The target was the CRISPR-associated endoribonuclease Cas2 from Candidatus Brocadiales, possibly just one domain of it.

Target sequence: MFVVVAYDISNDKRRTKLFKALKNFGTPVQYSVFECLLNKKDFKDMQKNVREITKRNKDKVRIYTLCGSCQDTIINIDTGQIRKRKEVIVV

Starting antibody Fv, with heavy chain (HC) and light chain (LC) each numbered sequentially: VH: DVQLVESGGGLVQPGGSRKLSCSASGFTLRDYAMHWVRQAPEKGLEWVAYIQARRSLGYYADTVKGRFTISRDDPKNTLFLQMTSLRSEDTAMYYCVRFDYNEYGHATAFWGQGTTLTVSS VL: DIVMTQATSSVPVTPGESVSISCRSSKSDFLSDLFNLLYWFLQRPGQSPQLLIYRVSDRASGVPDRFSGSGSGTAFTLTISRLEAEDVGVYYCMQRNIGRLTFGAGTKLELK

All structures and binding effects here were predicted by computation, and none was measured.

Round 1 changed E to Y at HC position 103, in CDR-H3, and was predicted to bind far worse than the starting design. The glutamate had hydrogen-bonded to target T16 and rested against target F19. The variant could not be placed reliably, so a lost hydrogen bond or an oversized ring could only be suspected. The start remained the running best.

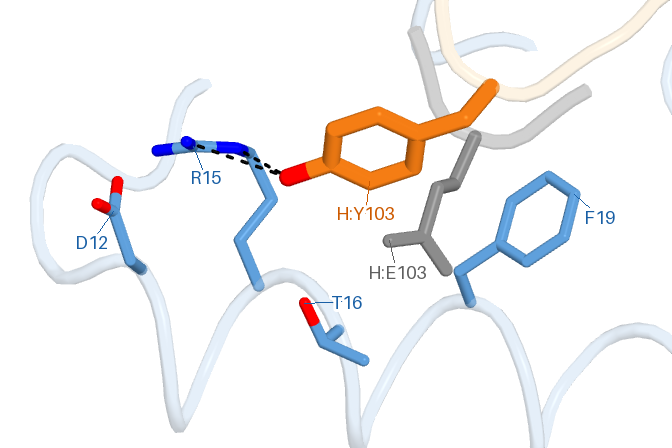
HC E to Y at position 103, with the old side chain gray, the new one orange, and target D12, R15, T16 and F19 blue. Only one of the repeated predictions is pictured each time, with dashes for its possible hydrogen bonds; the text follows the consensus of the predictions, so the two can differ.

Round 2 combined N to I at HC position 102, in CDR-H3, with F to Y at LC position 35, in CDR-L1. The pair came out far behind in the prediction and was dropped. HC N102 had only grazed target F19, whereas LC F35 had lain against target A6, Q30 and V33, with a backbone hydrogen bond to Q30. An added hydroxyl might have suited that largely nonpolar patch poorly, but the variant had no dependable pose, and neither edit could be blamed alone.

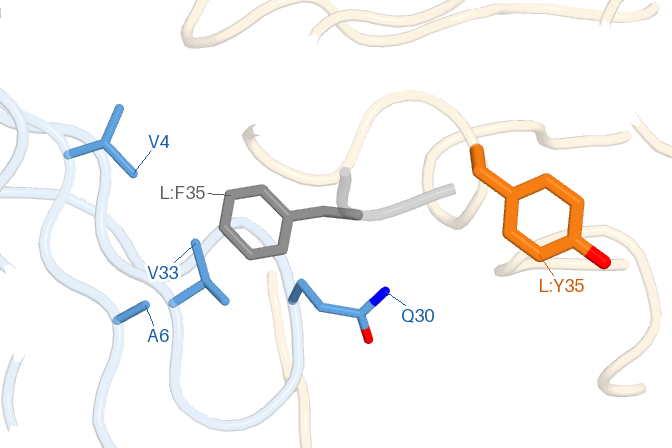
LC F to Y at position 35, laid onto the earlier design's pose, with target V4, A6, Q30 and V33.

Round 3, Y to H at LC position 39 in CDR-L1, was expected to hurt. The tyrosine had made only marginal contact with target V29, and the variant's placement was uncertain, so the contacts offered little explanation. Tyrosine stayed.

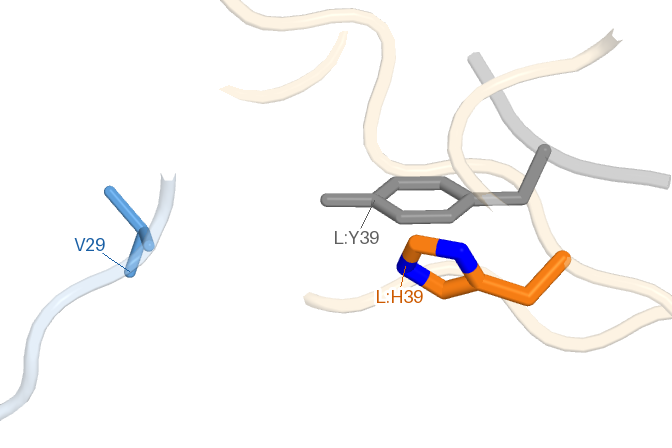
LC Y to H at position 39, beside target V29.

Round 4 paired Y to V at HC position 101, in CDR-H3, with D to N at LC position 29, in CDR-L1, and was predicted to bind better. Valine kept the tyrosine's packing against target P28, V29 and Q30 but gave up its hydrogen bond to the V29 backbone. HC Y50 also lost a hydrogen bond to target E35. LC position 29 had no consistent target contact before or after. A compact nonpolar side chain apparently sufficed at HC position 101, though the gain could not be assigned to either edit. Both entered the running best.

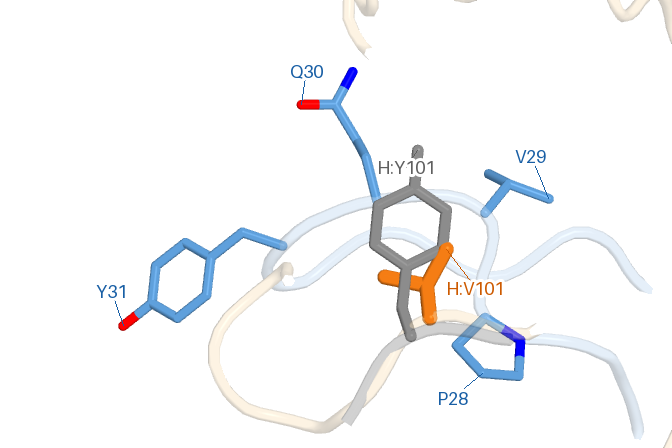
HC Y to V at position 101, with target P28, V29, Q30 and Y31.

In round 5, R to T at LC position 55 in CDR-L2, the predicted effect was positive. Both side chains packed against target Q30. Elsewhere, HC Y50 regained its hydrogen bond to target E35, while LC F35 stopped packing against target Q30. Threonine may have supplied the contact without the cost of confining a long, charged side chain. The edit was carried forward.

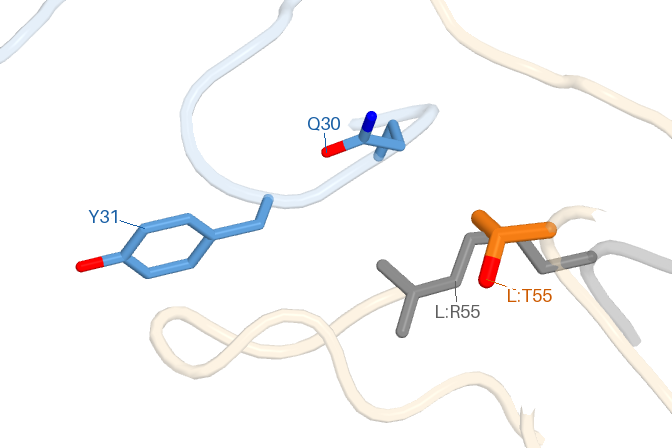
LC R to T at position 55, near target Q30 and Y31.

Round 6 changed E to W at HC position 103 and came out behind the running best in the prediction. Tryptophan still lay against target T16 and F19 but lacked the hydrogen bond to T16. HC D31 gained a backbone hydrogen bond to target K23, and LC T55 lost its contact with target Q30. Together with round 1, this suggested that the site preferred a flexible polar group to an aromatic ring. Glutamate was retained.

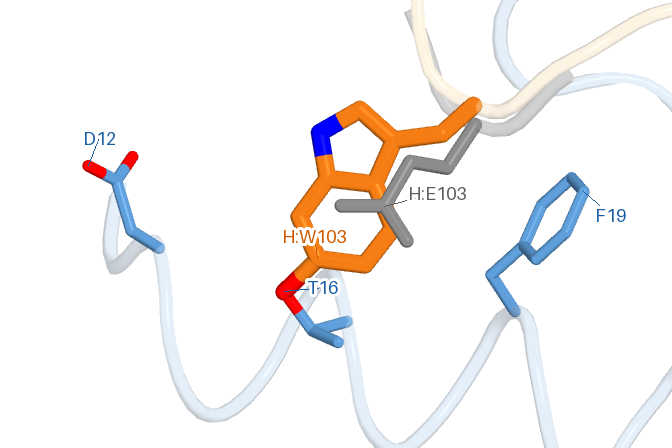
HC E to W at position 103, with target D12, T16 and F19.

Round 7, F to L at LC position 30 in CDR-L1, left predicted binding about the same. The ring had contacted target Y64, L66 and K86. Leucine met target I74 instead, and neighbouring LC L31 also picked up that contact. One set of mostly nonpolar contacts seemed to substitute for another, and the edit was not kept.

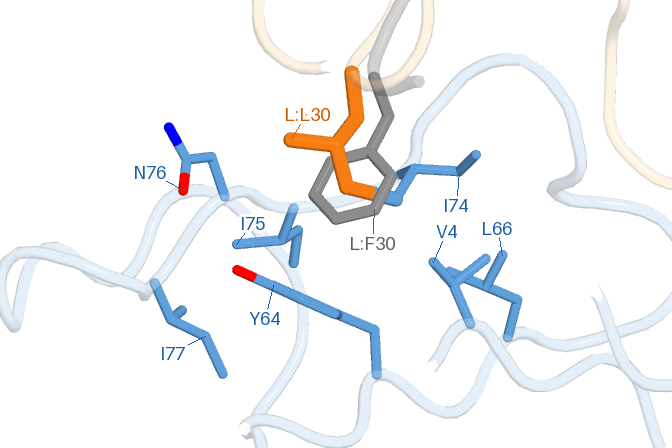
LC F to L at position 30, among target residues including Y64, L66 and I74.

For round 8, Y to D at LC position 39, the predicted effect was negative. Aspartate made no lasting target contact, and its surroundings shifted. LC R96 traded packing on target V29 for a hydrogen bond to its backbone, LC F35 traded its hydrogen bond to target Q30 for packing, and LC T55 lost touch with that glutamine. HC Y50 gained a hydrogen bond to target T27. Since histidine had also fared worse, the tyrosine may have served to position its neighbours. It stayed in place.

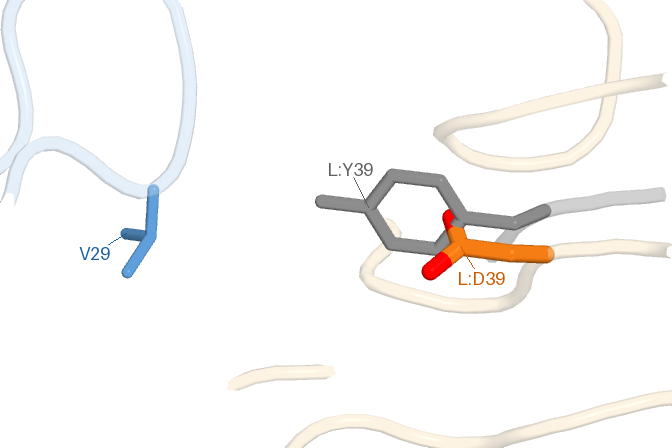
LC Y to D at position 39, beside target V29.

Round 9 changed F to I at LC position 30 and came out level in the prediction. Isoleucine gave up the contacts with target Y64, L66 and K86 and merely brushed target I74 and R85. As with leucine, the ring appeared dispensable, but the running best was unchanged.

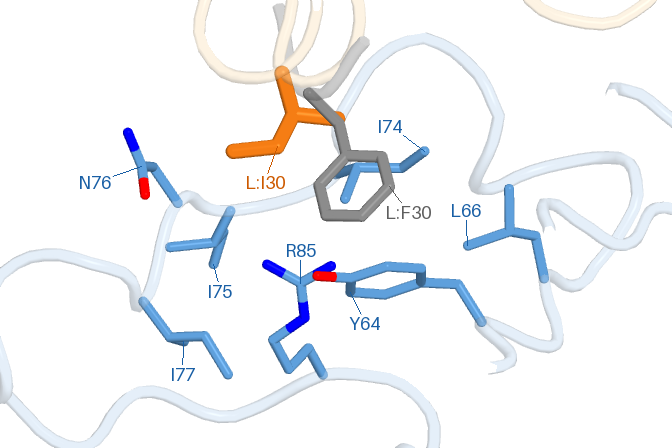
LC F to I at position 30, among target residues including Y64, L66, I74 and R85.

Round 10, R to A at LC position 100 in CDR-L3, was expected neither to help nor to hurt. Arginine had formed a salt bridge with target D72, and alanine put nothing in its place. The attraction may have roughly balanced the cost of taking the charges out of water. The edit was set aside.

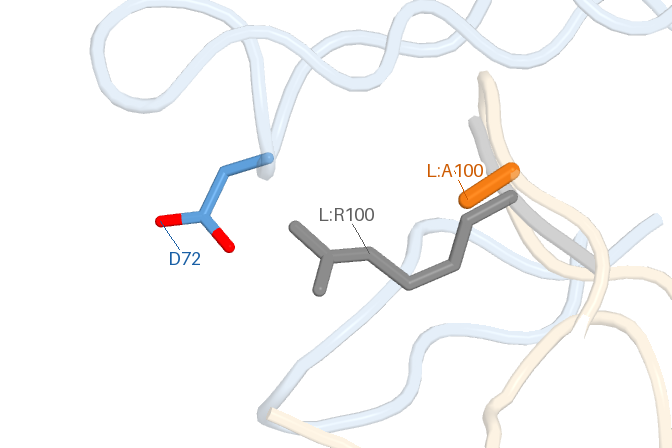
LC R to A at position 100, with target D72.

Round 11 changed Y to L at HC position 59, in CDR-H2, and came out ahead in the prediction. Both residues rested on target L37, and the new contacts appeared elsewhere. HC Y50 hydrogen-bonded to target T27, LC L31 reached target L66, and the backbone of LC I98 hydrogen-bonded to target E35. The smaller side chain may have let both chains settle more closely while preserving the nonpolar contact. This became the running best.

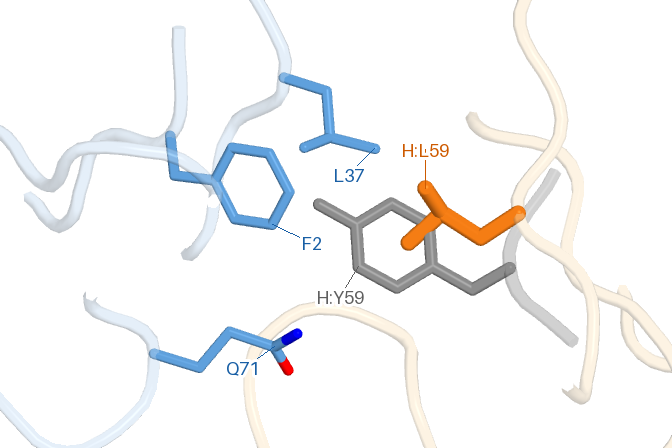
HC Y to L at position 59, with target F2, L37 and Q71.

In round 12, N to E at HC position 102, the predicted effect was neutral. Either residue only skimmed target F19. The salt bridge between HC D100 and target K23 disappeared, while HC E103 gained a hydrogen bond to the backbone of target T16 and LC F35 met target Y64. These changes may have cancelled out, and asparagine stayed.

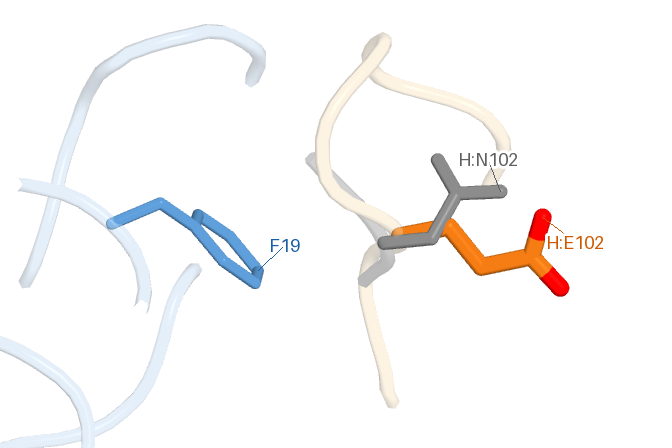
HC N to E at position 102, near target F19.

Round 13, L to R at LC position 37 in CDR-L1, was predicted to bind far worse. Leucine had sat against target V29, and no trustworthy pose emerged with arginine. A long, charged side chain plausibly fitted badly into this nonpolar contact. The edit was discarded.

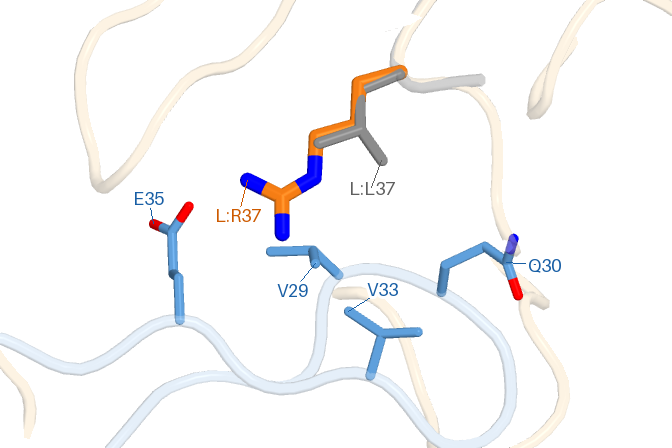
LC L to R at position 37, laid onto the earlier design's pose, with target V29, Q30, V33 and E35.

Round 14 changed N to V at HC position 102 and was expected to hurt. Contact with target F19 remained faint, LC Y39 gained a hydrogen bond to the backbone of target V29, and HC D100 lost its salt bridge to target K23. Glutamate had cost the same bridge without a net penalty, so that loss was not a full explanation. A nonpolar residue branching close to the backbone may have disturbed the loop, which would also fit the isoleucine in round 2. Valine was not adopted.

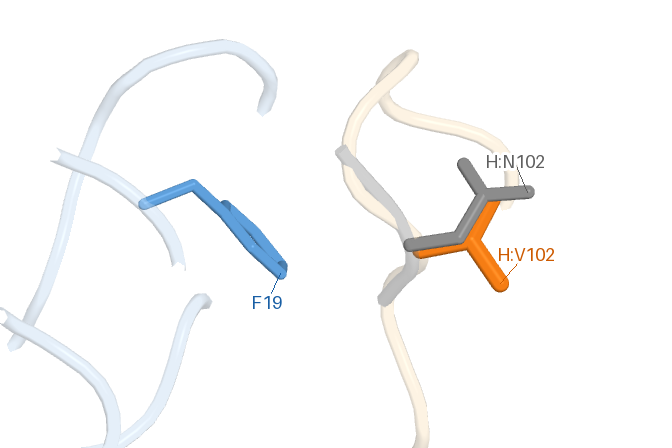
HC N to V at position 102, near target F19.

Round 15, N to T at LC position 97 in CDR-L3, made little difference to predicted binding. Asparagine had lightly touched target E35 and Q71, and threonine brushed only E35. LC F35 and L37 took over packing against target Q30 from LC T55, apparently an even exchange. The running best stood.

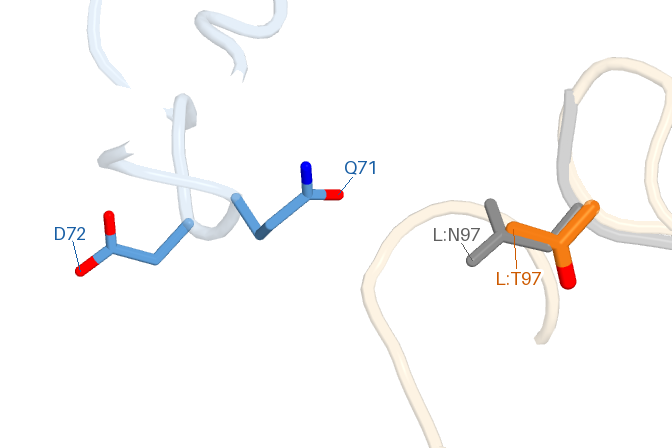
LC N to T at position 97, with target Q71 and D72.

The best design overall came from round 11. It carried Y to L at HC position 59, Y to V at HC position 101, D to N at LC position 29 and R to T at LC position 55. It was predicted to bind far better than the start, and its interface was modelled with confidence.

Final sequence: VH: DVQLVESGGGLVQPGGSRKLSCSASGFTLRDYAMHWVRQAPEKGLEWVAYIQARRSLGLYADTVKGRFTISRDDPKNTLFLQMTSLRSEDTAMYYCVRFDVNEYGHATAFWGQGTTLTVSS VL: DIVMTQATSSVPVTPGESVSISCRSSKSNFLSDLFNLLYWFLQRPGQSPQLLIYTVSDRASGVPDRFSGSGSGTAFTLTISRLEAEDVGVYYCMQRNIGRLTFGAGTKLELK

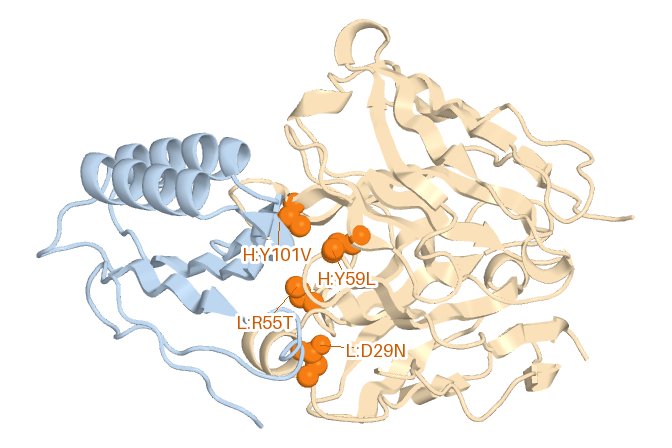
The whole final complex, with the target pale blue, the binder pale orange and the side chains that differ from the start as orange spheres.

Against this target, the predictions favored broad nonpolar contact. LC L31, F35 and I98 covered the strand surface around target F2, V4, A6 and V33, LC L37 and HC V101 met target V29, and HC L57 and L59 met target L37. Polar contacts accompanied this packing: HC E103 with target T16, HC D100 with target K23, HC R54 with target N24, HC R55 with target D42, and LC R96 with target E35. Of these polar residues, only HC E103 was tested by substitution.

The predictions also favored smaller side chains that preserved existing packing: leucine at HC position 59, threonine at LC position 55 and, alongside LC N29, valine at HC position 101. LC positions 30, 97 and 100 tolerated the edits tried without gain. The changes to avoid were aromatics at HC position 103, valine at HC position 102, arginine at LC position 37, histidine or aspartate in place of LC Y39, and the combination of HC I102 with LC Y35.